# Redesigning a minibinder against ribonuclease H

The target is ribonuclease H from Rubrobacteraceae: MSGREISRRLTPLSEQEAHVYTDGASTGSRGPGGYGAVIISWNGKKQEISGGEQDTTNLRMEITAACVALETIDEGHTVTVHSDASYLINCMRRGWYKKWRENGWFNHRKEPVANRDLWERLLEATQRHQEVWWRKVKGHSKKAGVHKSGNDRADELAVSAKKEVDGDLESGPRTLSR

The starting design is a 73-residue minibinder: MTMEEVVEKMKEWAKENGLKAKKTLDDDDEVEFEIRSSDDDELRGYATVYENSDGEVTLQLVVDGNEVFLDLD

Co-folded model of the target and the binder:
Amino acid sequence: MSGREISRRLTPLSEQEAHVYTDGASTGSRGPGGYGAVIISWNGKKQEISGGEQDTTNLRMEITAACVALETIDEGHTVTVHSDASYLINCMRRGWYKKWRENGWFNHRKEPVANRDLWERLLEATQRHQEVWWRKVKGHSKKAGVHKSGNDRADELAVSAKKEVDGDLESGPRTLSR
Amino acid sequence: MTMEEVVEKMKEWAKENGLKAKKTLDDDDEVEFEIRSSDDDELRGYATVYENSDGEVTLQLVVDGNEVFLDLD
């Protein structure tokens, strides 16, 4: 795990690799948000997951999406996580979390690293699997790609969950669990 | 605010904090930057400015592992 660069070559789903497509959304810098994930298990099983939170950020929702996806997909396989969140992808690929774990989750300026709760959850979820690979997808490119449709769907799920939470008070009896 | 205005606010913040923004992606609806130390060019973070699915211009700015929220008013 240490020092290994994520070597990501897109492979067709027909080759039985497990893939997750994750996205997060929020209103403004802090407010209602949602996460979405599309999971394609190595045996071809497809699952969709989403959820919302009233008071969150984009980064929190993006990390949460990855956590939920890796917690849901069957354990013990190689999984590729596709996300357009550059910070998430680079943290995991470059191993920034290793320095944070070694120094008690402080940056070099002696400030606490934000979202430690979610980073620790993500690391635990990742360890459930034999290998997890992290791949950046261009989230707003107009070009079709092999994995773009999965990330587009994850975006739709995240936005829908955000709107459901944001509109919760207006839904009446459909304001279900808040 | 336009994406250009948000980028300029981010660059002003970076300069005030001894940092500089090095553009690494420039598409019609998304721009990304590495945030680096002005002194020694050390990579300190990332900034992404894009239009989200609701049509809002969004800034994600993370430096030294911490999200930075700018007042864009």

All structures and binding effects described here are computational predictions, not laboratory measurements.

## The loops at binder positions 54 and 66

The first trial makes the change Asp54Tyr, replacing a loop residue that forms salt bridges with the target's Lys162 and Lys163. Predicted affinity is about the same. Tyr54 finds no lasting partner, so the salt bridges appear dispensable, perhaps because water competes for these charges. The starting design remains the template, the best design so far, on which each trial is built.

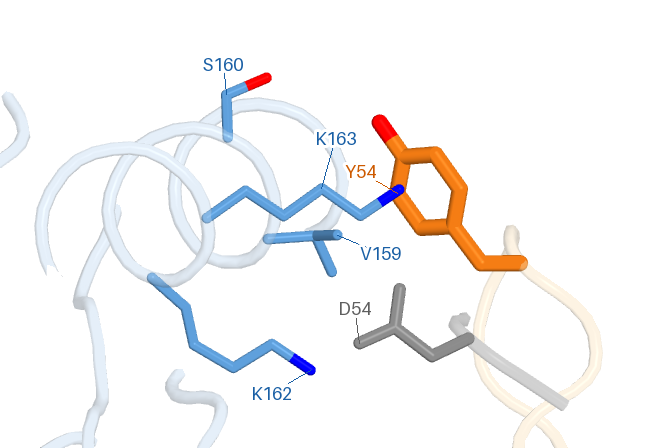
Asp54Tyr near the target's Lys162 and Lys163, with the old side chain in gray, the new one in orange and target residues in blue. In every panel, a dashed line is a polar contact in that particular model; the text goes by what most predictions agree on, which may be fewer bonds.

Next come Glu56Leu and Asn66Asp together. Glu56, in strand 4, has no regular contact with the target, while Asn66 hydrogen-bonds to target Glu111 and the backbone of Ala114. Computed binding holds level, and neither change is kept. Leu56 also stays clear of the target, and Asp66 merely rests against Ala114, suggesting that the lost bonds contribute little or are offset by small shifts elsewhere.

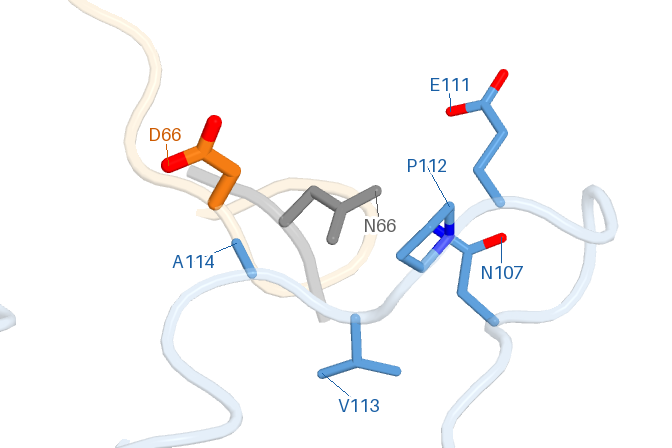
Asn66Asp with the target's Asn107 and Glu111 through Ala114.

## The central strands and the loop after strand 4

Gln60His alters a strand 4 residue that only grazes the target's Asn58, Leu59, Glu62 and Tyr87. Predicted affinity is much higher, and this variant becomes the template. His60 lies against Asn58 and hydrogen-bonds to it. The binder's Leu43, Tyr46 and Val62 also gain packing against target Arg94, Tyr87 and Leu59, respectively. The rigid, polar ring probably fills this spot better than a flexible glutamine and helps seat the surrounding sheet.

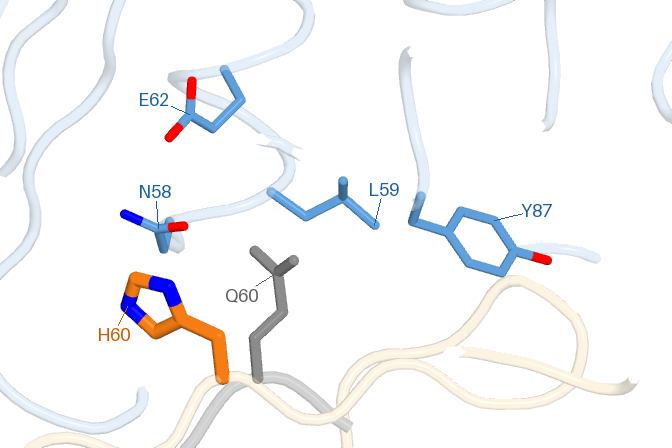
Gln60His beside the target's Asn58, Leu59, Glu62 and Tyr87.

The following trial combines Tyr46Phe and Glu67Pro. Tyr46, in strand 3, lies against the target's Ser86, Tyr87 and Asn90 and hydrogen-bonds to Asn90. The loop residue Glu67 nestles against target Thr57 and Leu59, hydrogen-bonding to Thr57 and the Leu59 backbone. The calculation strongly disfavors the pair. Phe46 keeps the packing and reaches Trp96, but lacks the hydroxyl needed to bond with Asn90. Pro67 gives up the glutamate's contacts and just brushes Ala114. Either loss could be responsible.

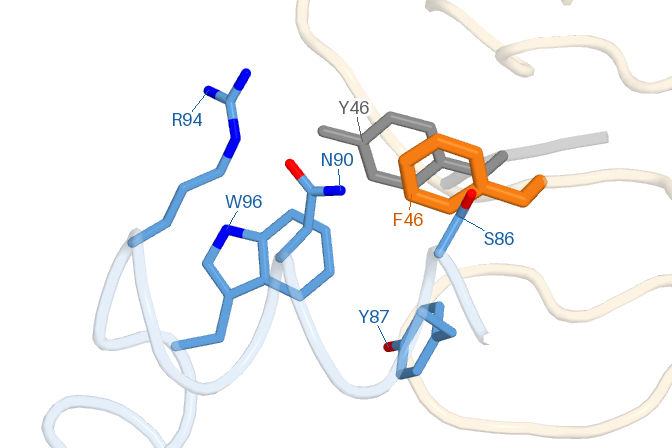
Tyr46Phe among the target's Ser86, Tyr87, Asn90, Arg94 and Trp96.

Gly65Tyr and Glu67Gln both fall in the loop after strand 4. Gly65 hydrogen-bonds through its backbone to target Tyr87, and Glu67 holds Thr57 and Leu59 as before. Computed binding goes down sharply, and the variant cannot be placed reliably on the target. A tyrosine may not fit where glycine approaches so closely, while glutamine removes a charge that may strengthen the hydrogen bonds. The trial cannot separate these effects.

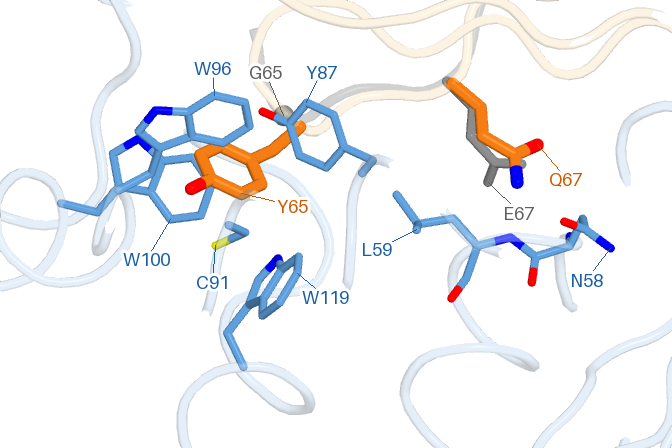
Gly65Tyr and Glu67Gln laid onto the earlier design's pose, with target residues including Asn58, Leu59, Tyr87, Trp96 and Trp100.

Another trial pairs Glu30Met with Glu67Asn. Glu30, in strand 2, skims the target's Gly139, His140 and Ser141, whereas Glu67 is closely engaged with Thr57 and Leu59. Predicted affinity is far lower, again without a dependable binding arrangement. Asparagine is shorter and uncharged, so it may be unable to reproduce the glutamate's bonds. Three setbacks now share the loss of Glu67, which suggests that it matters, although each includes a second change.

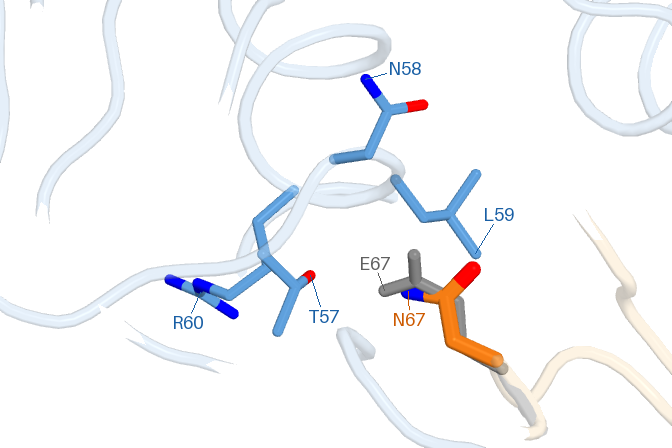
Glu67Asn laid onto the earlier design's pose, near the target's Thr57, Asn58, Leu59 and Arg60.

## Strand 1 and the target's His108 loop

Leu19Tyr replaces a strand 1 residue that has no consistent contact with the target. Computed binding goes up substantially, and the change joins His60 in the template. Tyr19 rests against target Arg109 and hydrogen-bonds to it. Nearby, the backbone of binder Asn17 gains a hydrogen bond to Arg109, and binder Asp64 gains one to target His108. Tyrosine likely suits this site because it reaches farther than leucine and offers arginine both a flat ring and a polar tip.

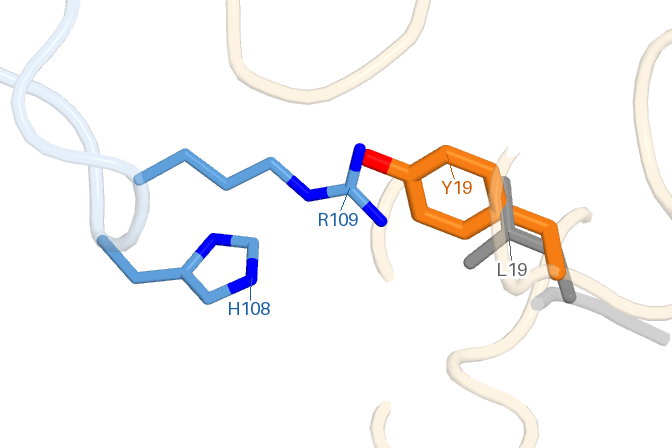
Leu19Tyr next to the target's His108 and Arg109.

## Contacts around the target's Thr57 and Tyr87

Phe69Trp enlarges a loop residue that sits against the target's Ser29 and Thr57. Predicted affinity is lower, so Phe69 stays. Trp69 touches the same residues, and the contacts alone do not explain the decline. The bigger ring may simply be harder to accommodate.

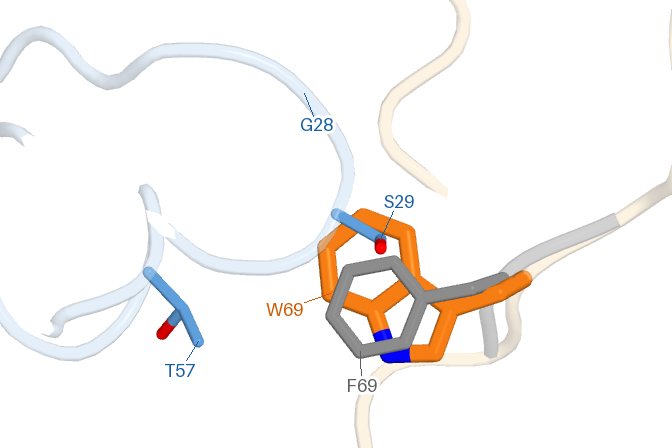
Phe69Trp by the target's Gly28, Ser29 and Thr57.

Gly45Glu adds a side chain in strand 3, where the glycine makes only slight contact with target Tyr87. The change is heavily disfavored by the calculation, and no trustworthy complex emerges. Glutamate may crowd the site or bury a charge without a partner. A residue with little contact can still matter for the room it leaves.

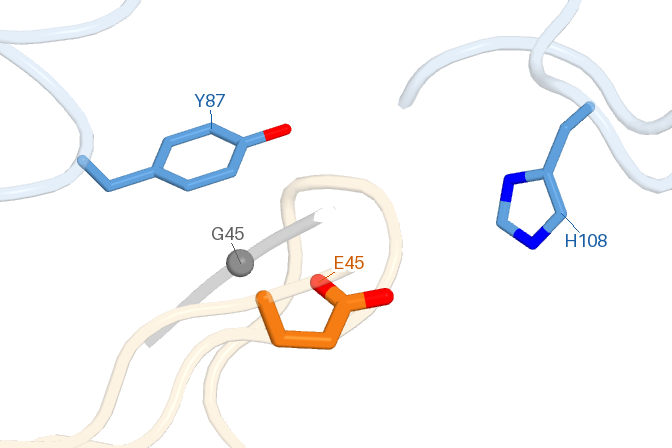
Gly45Glu near the target's Tyr87 and His108.

## Binder positions facing the target's Asn107 to Arg109

Gly18Tyr and Asp64Gly change two loops at once. Gly18 grazes target Arg109. Asp64 presses against target Asn107, bonds to it through the binder backbone, and also hydrogen-bonds to His108. Computed binding goes up, and both changes enter the template.

Tyr18 still only grazes Arg109. Gly64 preserves the backbone bond to Asn107, and binder Tyr19 now hydrogen-bonds to His108. Removing the aspartate may ease the loop's shape or make room for that contact, though this trial alone cannot assign the gain. Binder His60 loses its hydrogen bond to target Asn58 but stays packed against it, so that bond may not be its main contribution.

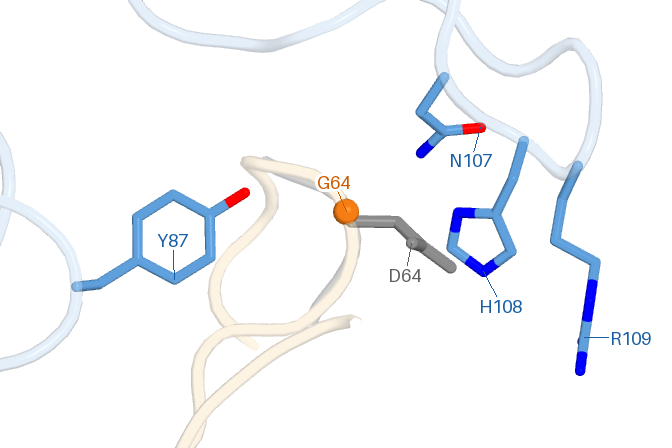
Asp64Gly with the target's Tyr87, Asn107, His108 and Arg109.

Gly64Pro then replaces the glycine whose backbone bonds to target Asn107. Predicted affinity is much lower, and the binder's position becomes uncertain. Proline restricts backbone angles and has no amide hydrogen to donate. It plausibly disrupts a loop geometry that both aspartate and glycine allow.

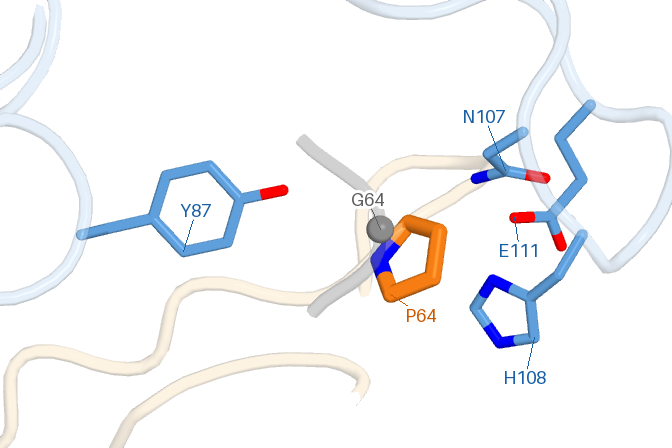
Gly64Pro laid onto the earlier design's pose, near the target's Tyr87, Asn107, His108 and Glu111.

## Strand 3 and the surrounding contacts

Tyr46Lys exchanges the ring that covers the target's Ser86, Tyr87 and Asn90, and bonds to Asn90, for a flexible, positive side chain. Computed binding drops steeply, with no reliable docking arrangement. As a single change, this shows that position 46 matters in its own right. Lysine probably cannot match tyrosine's broad surface and well-placed hydroxyl, and its charge may be unwelcome near target Arg94.

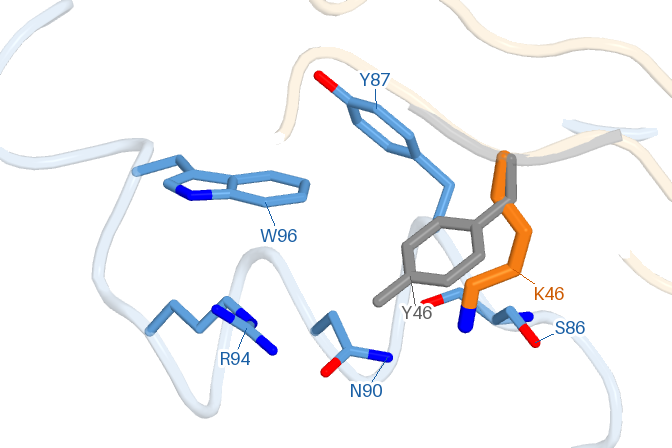
Tyr46Lys laid onto the earlier design's pose, among the target's Ser86, Tyr87, Asn90, Arg94 and Trp96.

Tyr18Gly restores the original residue where the tyrosine lightly touches target Arg109. The calculation shows no real preference, and the template keeps Tyr18. Gly18 makes the same faint contact. Because this variant retains Gly64, it points to Asp64Gly as the source of the earlier paired gain.

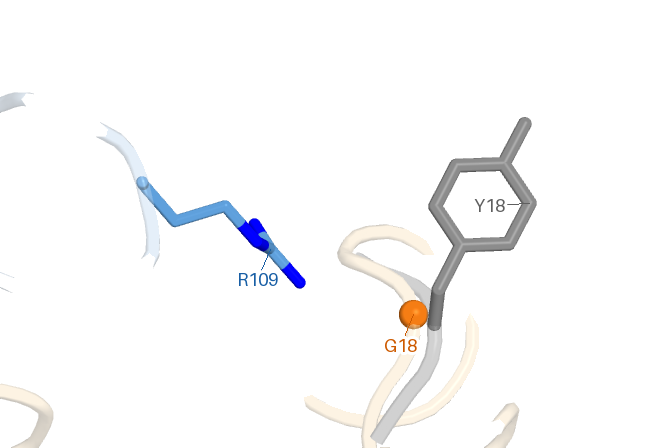
Tyr18Gly beside the target's Arg109.

Tyr50Arg replaces a strand 3 ring that leans on target His140. Predicted affinity is essentially unchanged, so Tyr50 is retained. Arg50 forms a salt bridge with target Asp84, and binder Asp29 gains a hydrogen bond to His140, while binder Leu25 loses its packing against target Lys138. The gains and losses seem to cancel.

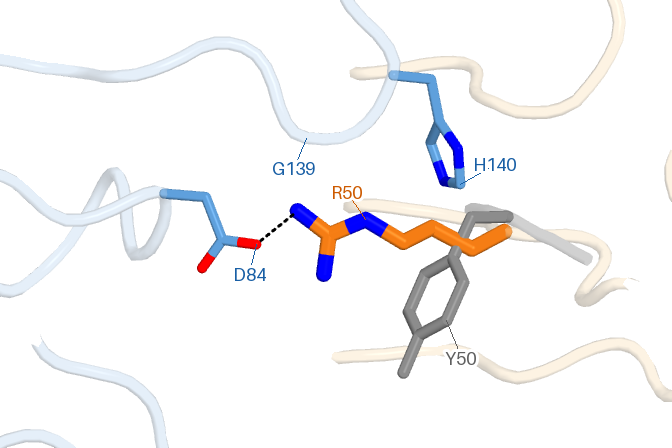
Tyr50Arg near the target's Asp84, Gly139 and His140.

Glu32Ala and Tyr46Ser shorten two side chains. Glu32, in strand 2, hydrogen-bonds to target Ser86 and forms a salt bridge with Lys136, while Tyr46 spans Ser86, Tyr87 and Asn90. Computed binding goes down by a wide margin. Ala32 loses those contacts, and Ser46 offers only a hydrogen bond to the Tyr87 backbone. Binder Arg36 also comes close to the like-charged target Arg94. Losing the ring is a likely cause, given the lysine result, but the share due to Glu32 is unknown.

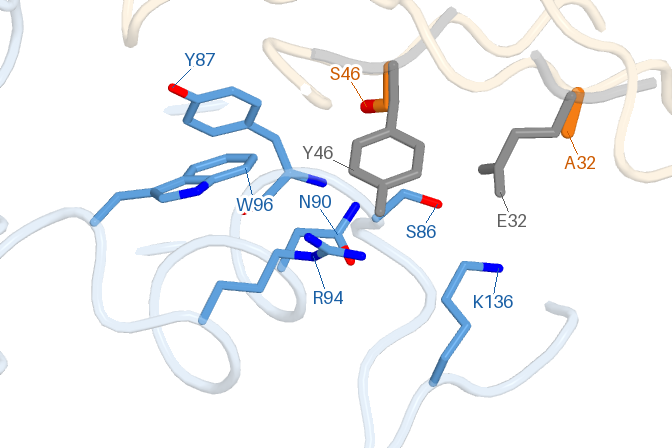
Glu32Ala and Tyr46Ser with the target's Ser86, Tyr87, Asn90, Arg94, Trp96 and Lys136.

Asp27Glu and Ser37Asp alter residues in strands 1 and 2 that just brush the target's Lys138 and His108, respectively. Predicted affinity stays about level, and neither change is carried forward. Glu27 has no persistent contact, and Asp37 remains at the fringe of His108. Placing an acid near a basic residue evidently does not guarantee a useful interaction.

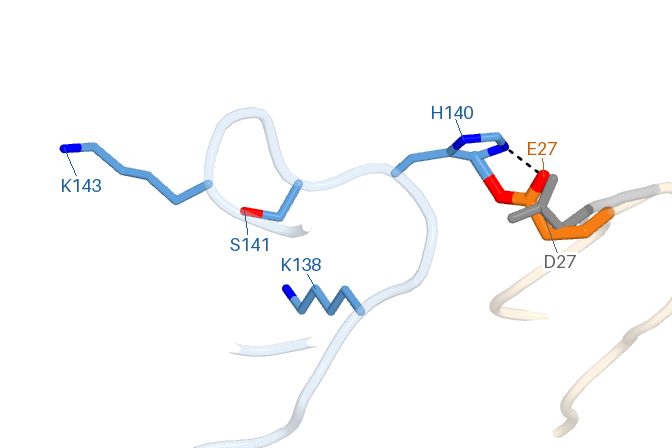
Asp27Glu near the target's Lys138, His140, Ser141 and Lys143.

## What the target wants from a binder

The best design carries Gly18Tyr, Leu19Tyr, Gln60His and Asp64Gly. Its interface is confidently modelled, and its predicted affinity is much higher than that of the starting design.

Its sequence is: MTMEEVVEKMKEWAKENYYKAKKTLDDDDEVEFEIRSSDDDELRGYATVYENSDGEVTLHLVVGGNEVFLDLD

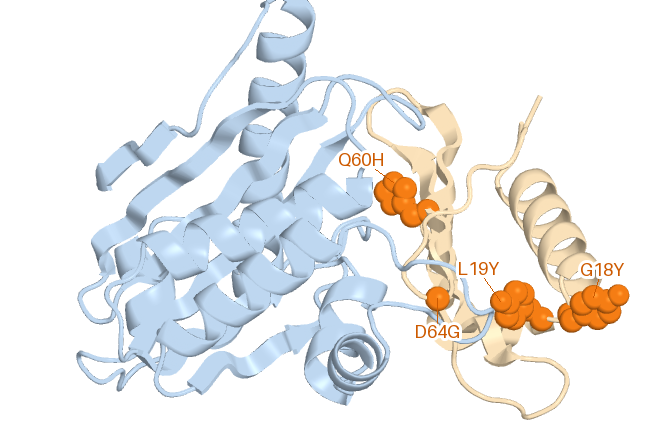
The whole final complex, with the target in pale blue, the binder in pale orange and side chains that differ from the start as orange spheres.

The predictions favor rings with polar groups at three binder positions: Tyr19 against the target's His108 and Arg109, His60 against Asn58, and Tyr46 across Ser86, Tyr87 and Asn90. Binder Val62 adds nonpolar packing on target Leu59 and Tyr87, and phenylalanine is preferred to tryptophan at position 69, facing Ser29 and Thr57.

They also favor glycine at binder positions 45 and 64, with the backbone of Gly64 bonding to target Asn107. Three further residues look worth keeping, although they were changed only in pairs: Gly65 for its backbone bond to Tyr87, Glu67 for its hold on Thr57 and Leu59, and Glu32 for its links to Ser86 and Lys136.

The calculations argue against proline at 64, glutamate at 45 and lysine in place of Tyr46. Positions 18, 27, 37, 50, 54, 56 and 66 tolerate the changes tried, and gaining or losing a peripheral salt bridge makes little computed difference. The largest predicted gains come from giving a barely engaged position a ring that can both pack and hydrogen-bond, while leaving room where the backbones approach closely.